# A nanobody against a PhoH-like protein from Ackermannviridae

Target, the PhoH-like protein: MGKGIHEGNMRKSDRKRQANEKADEFERFEKGHFKFEPFQPKTENQSELFYQAHSANMVIAVGPAGTGKSICEAAAAAKLIADKQIDQIILTRNPLPTGRTTGFNPGTAEEKLLPWLSPILSNLKKVMKTDKGNDGFFNYLMSKCAVKMLELESVKGSSFDDAFIIVEECQEMEIESLKNLTTRTGENTTIVLNGDISQTNSKLRTGDFDRFVEAVKANNKLIQEKAESGETLEPWEQYIPVIEFTKEDVVRSGLCRQMLEIFDRYAL

Starting nanobody, numbered sequentially along the chain: QVQLQESGGGLVQAGGSLRLSCVASGRTSRSYSSVWFRQAPGKERKFVAAIIDQFTFEAESVKGRFTISRDNAKNTVHLQMNSLKPEDTAVYYCHSTDKKYGHTYWGKGTQVTVSS

Computed backbone of the complex, before any changes:
Amino acid sequence: MGKGIHEGNMRKSDRKRQANEKADEFERFEKGHFKFEPFQPKTENQSELFYQAHSANMVIAVGPAGTGKSICEAAAAAKLIADKQIDQIILTRNPLPTGRTTGFNPGTAEEKLLPWLSPILSNLKKVMKTDKGNDGFFNYLMSKCAVKMLELESVKGSSFDDAFIIVEECQEMEIESLKNLTTRTGENTTIVLNGDISQTNSKLRTGDFDRFVEAVKANNKLIQEKAESGETLEPWEQYIPVIEFTKEDVVRSGLCRQMLEIFDRYAL
Amino acid sequence: QVQLQESGGGLVQAGGSLRLSCVASGRTSRSYSSVWFRQAPGKERKFVAAIIDQFTFEAESVKGRFTISRDNAKNTVHLQMNSLKPEDTAVYYCHSTDKKYGHTYWGKGTQVTVSS
Repeated sequence: MGKGIHEGNMRKSDRKRQANEKADEFERFEKGHFKFEPFQPKTENQSELFYQAHSANMVIAVGPAGTGKSICEAAAAAKLIADKQIDQIILTRNPLPTGRTTGFNPGTAEEKLLPWLSPILSNLKKVMKTDKGNDGFFNYLMSKCAVKMLELESVKGSSFDDAFIIVEECQEMEIESLKNLTTRTGENTTIVLNGDISQTNSKLRTGDFDRFVEAVKANNKLIQEKAESGETLEPWEQYIPVIEFTKEDVVRSGLCRQMLEIFDRYAL
Repeated sequence: QVQLQESGGGLVQAGGSLRLSCVASGRTSRSYSSVWFRQAPGKERKFVAAIIDQFTFEAESVKGRFTISRDNAKNTVHLQMNSLKPEDTAVYYCHSTDKKYGHTYWGKGTQVTVSS
């Protein structure tokens, strides 16, 4: 069922009452006087991703769709922004190849990106549902432009402070884009890189993300060895979490799990 | 500089209990978060439990048996492990992350061995 029919007329007293109620709700959200519905990670990898996305400044999550990567990251971002530890959530991805994306091409970057980023935006809305069952906080953030959809080029050329940046489909990125994106992070900012490696995949895969992830894992091993030997680490010697999801992390439906088994078993 | 020290490991019979501690020395910020991992020989490191502010969560395999808690006055995070099973045998590592400084700190680990 779509939207209801607009009445067209509201009395002045009704408009004033609605405006006062909305202002009271926004003040409640600004003061943190609300709670989300409870969020619980469902697998060990989901639990680690939720922790690391909340706590670390860079996190790499790899694995197939349907494993809960996106919702755990959205939940971490939601907690951080609700707790006033960050000011903004930035959603981005590598531009899709040319072709028929829509017959409609609005003017703003957000309007062009919405079809491709709507899944992560939907996850944000879901995890921000209040304990009263409404979307009031999500709508509040949207009204303040605290959730932004930006083209990857805009994110690569900028330094964002007090932000949570979710980068989708990193397997489609070239190494120079990965370099630019990861070397310009701002203060008090988390960047989460989402991708799929080890899958034989579409023409969009570059291989550069795979190499990047392997380099990070190798460097993490060196840092772990230094720490275990008792050596003092330099401030730039940071462990960068890489969480690798598998079909074992699919808890939603049997069909989703079955399809992952089929693709895996027959090397598709 | 923050340094982490785990303690409380040892040998225990199945069904027994242990309490692990992770003490942070040095100055920490209010955005300090802590997590326990465990690693059995030849296996990947696995998440056990984490605490963020007052929010705690545990891996499904230990839920109801392990409880993470924090004593802010002593800069100490605890892992209470009850109803221990042989499959809980591992080296347990404490990680802490200080988001203000962008640093993750590791302890050297403490061995837990559960005999049947």

All structures and effects described here were computed from predicted complexes, and none was measured.

## CDR3 and the edge of CDR2

The first candidate combined K to R at position 100 with G to Y at position 102, and the outcome was a large predicted loss of binding. In the starting nanobody, K100 had no lasting contact and G102 only grazed the target's N57 and Q238. The edited loop gave no reliable complex. A bulky ring may not have fitted in place of glycine, but neither edit was isolated.

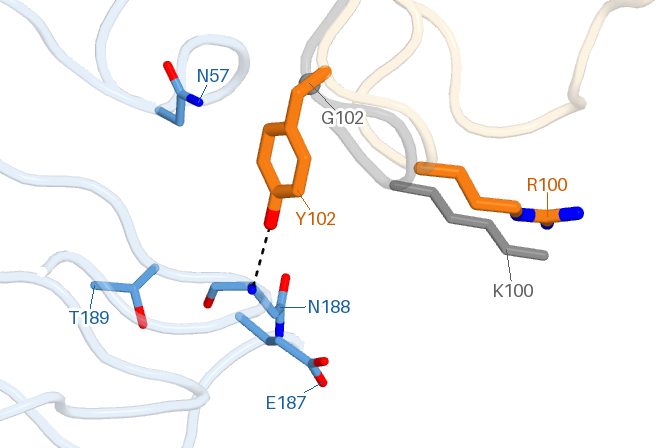
G to Y at 102 and K to R at 100 near target N57, E187 and N188, with old side chains gray, new ones orange and target residues blue. Dashes in these pictures mark polar contacts in a single prediction; the description keeps to bonds found in a majority of the models.

With D to R at position 53 and T to Y at position 97, predicted binding was enhanced. In CDR2, D53 had formed a salt bridge with the target's K79 but sat near the like charge of its D83. R53 paired with D83 instead and lay against target Q85. In CDR3, T97 had rested on target S55, whereas Y97 also reached A56 and P241 and hydrogen-bonded to the Y239 backbone. Charge matching and broader packing could both have helped, though the nanobody also moved. This candidate became the parent sequence.

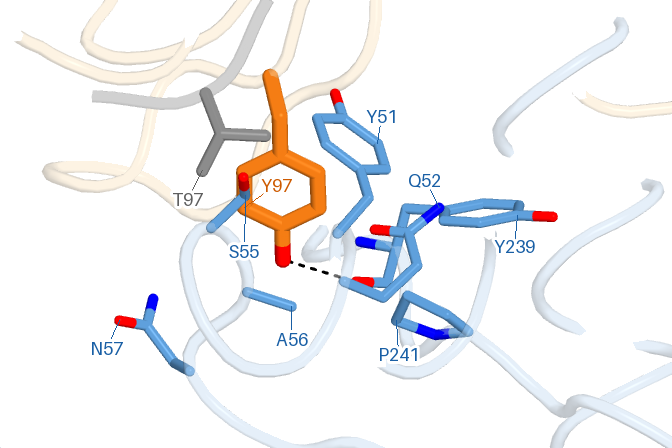
T to Y at 97, with target S55, A56, Y239 and P241.

## CDR1 and the CDR3 loop

After S to A at position 33 and H to D at position 103, the predicted affinity was about the same. A33 still packed on the target's Y51 but lacked the serine's hydrogen bond to S55. H103 had contacted target L233 and the E234 backbone, while D103 merely brushed Q238. As the pose shifted, the nanobody's Y32 met target H54, L80 and D83, perhaps offsetting the losses. Neither edit was kept.

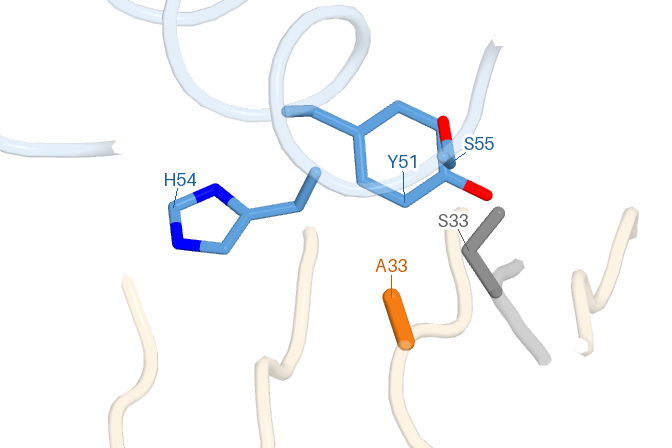
S to A at 33, with target Y51, H54 and S55.

The outcome of K to L at position 99 was a large loss of modelled binding. This CDR3 lysine had lain against the target's S55 and hydrogen-bonded to T190 and the A56 backbone, while its own backbone bonded to N57. Leucine yielded no credible pose and was dropped. The likely reason is that a shorter, branched hydrocarbon cannot satisfy the polar groups that lysine's amine reached.

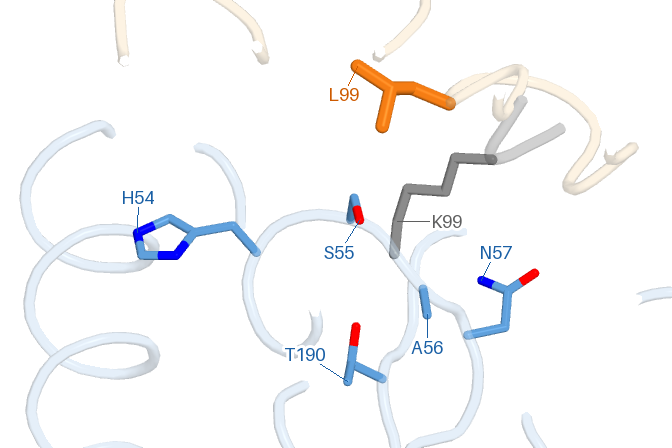
K to L at 99, with target S55, A56, N57 and T190.

G to R at position 102 with T to S at position 104 left predicted binding essentially preserved. The backbone hydrogen bond at 102 moved from target Y239 to Q238, and S104 bonded to the Y239 backbone where T104 had packed on that residue. In the shifted pose, the nanobody's R45 bonded to target Q224, but R53 lost its salt bridge. The parent sequence stood, though position 102 evidently did not require glycine.

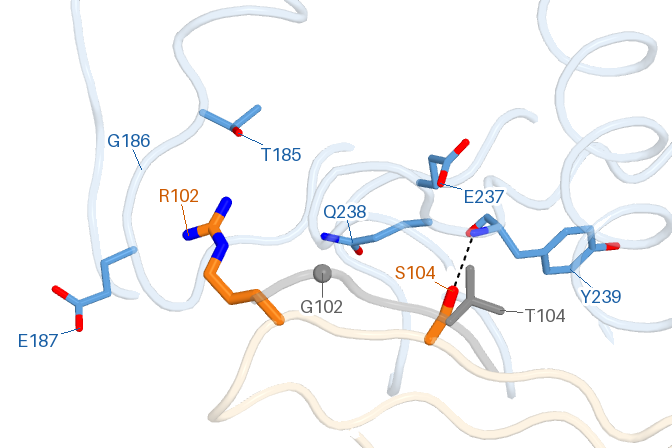
G to R at 102 and T to S at 104 near target Q238 and Y239, with the old binder overlaid on the new pose.

## Around the target's Y51

After S to A at position 33 and V to S at position 35, the predicted affinity was higher. Both CDR1 positions faced the target's helical Y51. V35 had only packed on it, while S35 added a hydrogen bond. A33 gave up the bond to target S55 and only skimmed Y51 and H54, and the nanobody again shifted to bring its Y32 onto H54, L80 and D83. Since A33 and that movement had appeared earlier without benefit, the new serine hydroxyl is a plausible contributor, although it was never tested alone. Both edits entered the parent sequence.

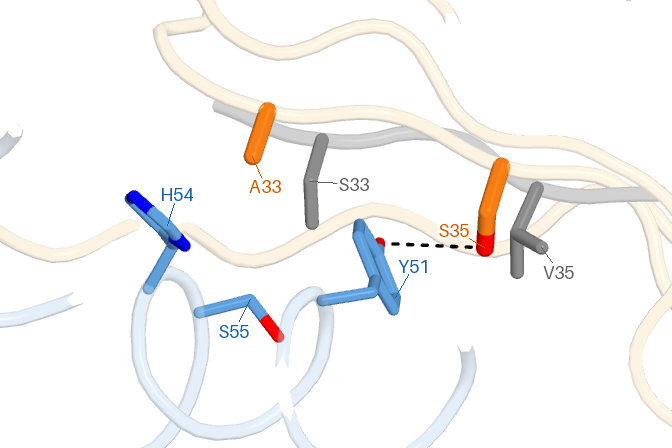
S to A at 33 and V to S at 35, with target Y51, H54 and S55.

## The margins of CDR2 and CDR3

The outcome of Q to E at position 54 was a gain in predicted binding. Neither glutamine nor glutamate at this CDR2 position held a persistent contact with the target, so the contacts do not explain the gain. The edit was carried forward.

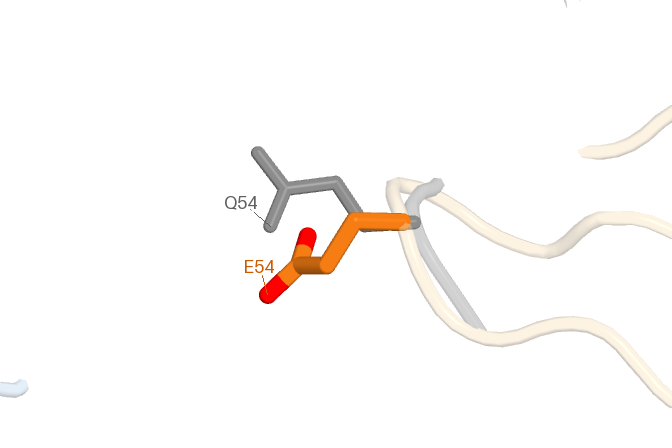
Q to E at 54, with no target residue near enough to draw.

With K to R at position 100 and T to S at position 104, modelled binding was preserved. Neither basic side chain at 100 engaged the target, and S104 lost the backbone hydrogen bond that T104 now made to target Q238. The edits were not kept, but this tolerance of R100, albeit in a different background, cast suspicion on Y102 in the first candidate.

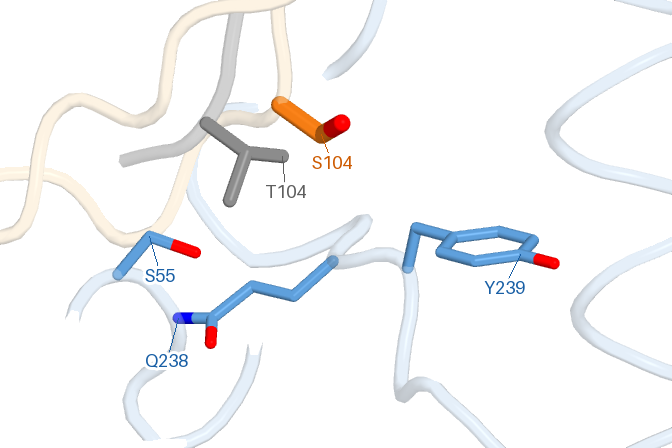
T to S at 104, with target S55, Q238 and Y239.

After E to Y at position 58, the computed affinity was much the same. Both residues only glanced off the target's S47, so this CDR2 position seemed to offer a ring little to pack against. The nanobody's R53 gained a hydrogen bond to the target's D83 backbone, without evident benefit, and the parent sequence was retained.

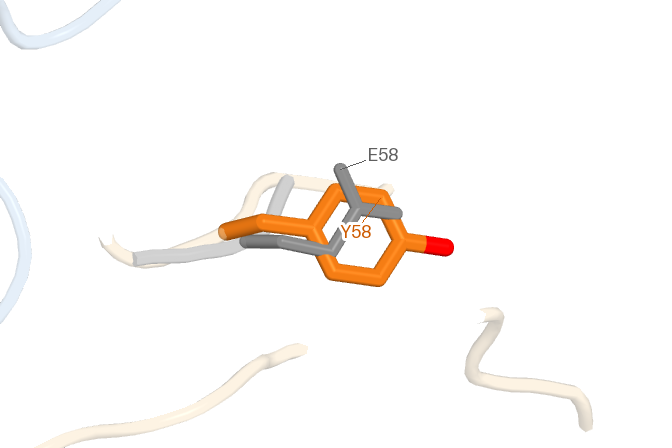
E to Y at 58, with no target residue within drawing range.

## The Y51 surface and the base of CDR3

The outcome of A to L at position 33 was a severe loss of predicted binding. A33 had sat against the target's Y51, and with leucine no dependable pose emerged. Serine and alanine had both been accommodated, which suggests room for only a small side chain. Alanine stayed.

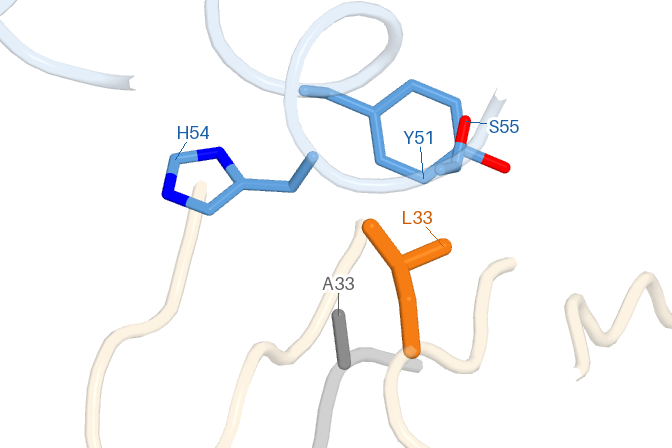
A to L at 33, with target Y51, H54 and S55.

T to N at position 104 preserved predicted binding. N104 hydrogen-bonded to the backbone of target Y239, replacing the bond from the T104 backbone to Q238. Small polar residues appeared interchangeable here, and threonine was retained.

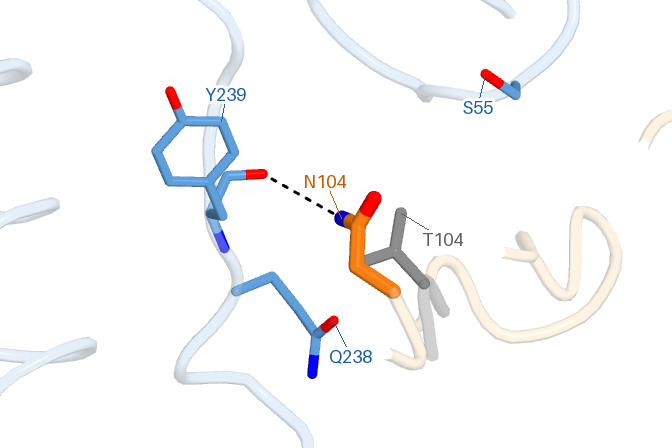
T to N at 104, with target S55, Q238 and Y239.

After A to G at position 50, the modelled affinity was roughly unchanged. Without its methyl group, this CDR2 residue nearly lost touch with the target's Y51. The nanobody resettled: its Y32 left target H54, L80 and D83 for S55, and its S34 backbone bonded to Y51. The new contacts may have compensated, but the edit was not adopted.

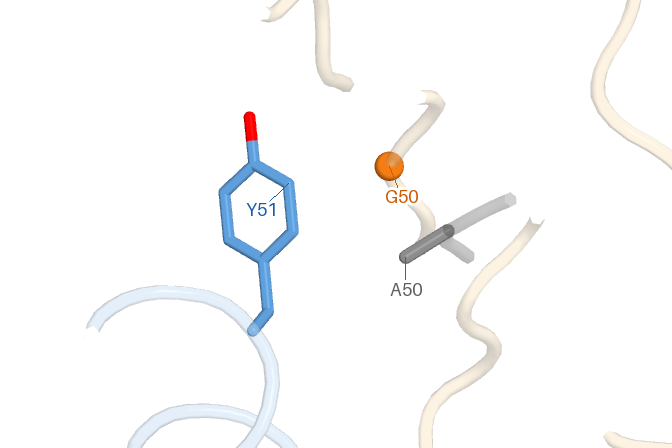
A to G at 50, with target Y51.

## The target's H54 and D83

The outcome of Y to W at position 32 was a loss of predicted binding. The CDR1 tyrosine had packed on the target's H54, L80, D83 and Q85 and hydrogen-bonded to D83. Tryptophan kept most of that packing but lost H54 and the bond. The phenol's shape and hydroxyl probably suited this partly acidic patch better, and tyrosine remained.

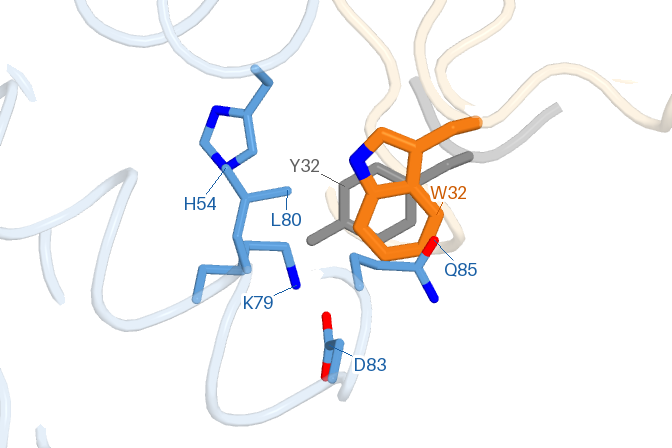
Y to W at 32, with target H54, L80, D83 and Q85.

With Y to N at position 32 and I to L at position 52, predicted binding was diminished. N32 made no sustained contact. In CDR2, I52 had packed on the target's F50, Y51, H54 and K79, whereas L52 met only H54 and S55. The pose moved, and the nanobody's S35 lost its bond to Y51. Either the missing ring or leucine's different branching could have been responsible, and both edits were discarded.

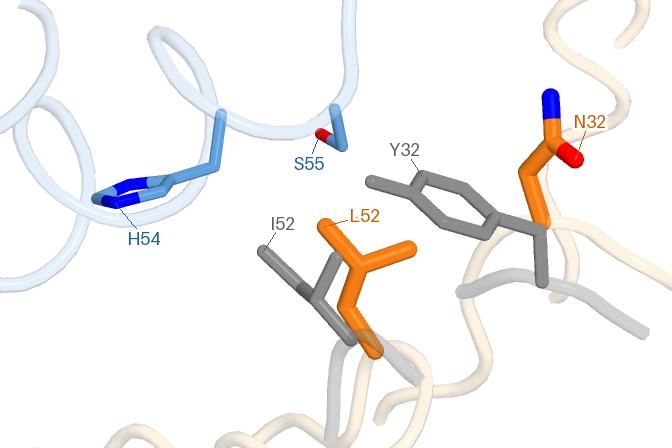
Y to N at 32 and I to L at 52 near target H54 and S55, with the old binder overlaid on the new pose.

## What the target wants from a binder

The best design carried A33, S35, R53, E54 and Y97. Its interface was confidently modelled, and its predicted binding was far better than that of the starting nanobody.

Best sequence: QVQLQESGGGLVQAGGSLRLSCVASGRTSRSYASSWFRQAPGKERKFVAAIIREFTFEAESVKGRFTISRDNAKNTVHLQMNSLKPEDTAVYYCHSYDKKYGHTYWGKGTQVTVSS

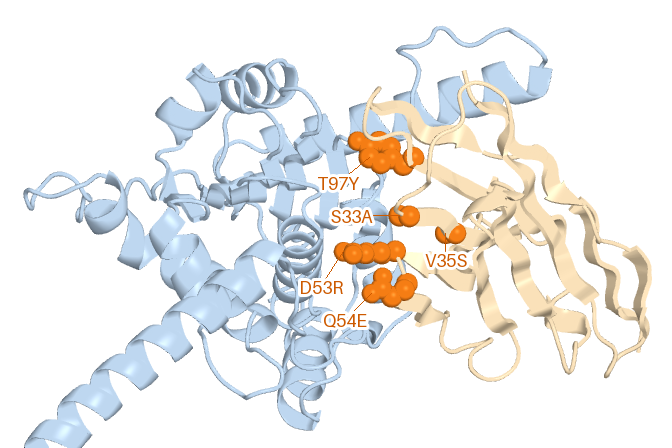
The whole final complex, with the target pale blue, the nanobody pale orange and side chains that differ from the start as orange spheres.

The predictions favor a binder that surrounds the target's Y51 and its helix. The nanobody's F37, F47, I52 and F57 supplied hydrophobic packing there, while S35 and H95 hydrogen-bonded to Y51. Of these positions, only 35 and 52 were varied. Toward target D83, the predictions favor tyrosine at 32 and a positive charge at 53. In CDR3, they favor tyrosine at 97 over target S55 and A56, and the long, polar K99, which finally bonded to target N188. R53 and Y97 earned their places only as a pair, as did A33 and S35, and the preference for E54 remained unexplained.

Nanobody positions 58, 100 and 104 appeared permissive. The predictions argue against bulk at 33, a hydrophobic replacement for K99, tryptophan at 32, N32 combined with L52 and, less certainly, tyrosine at 102.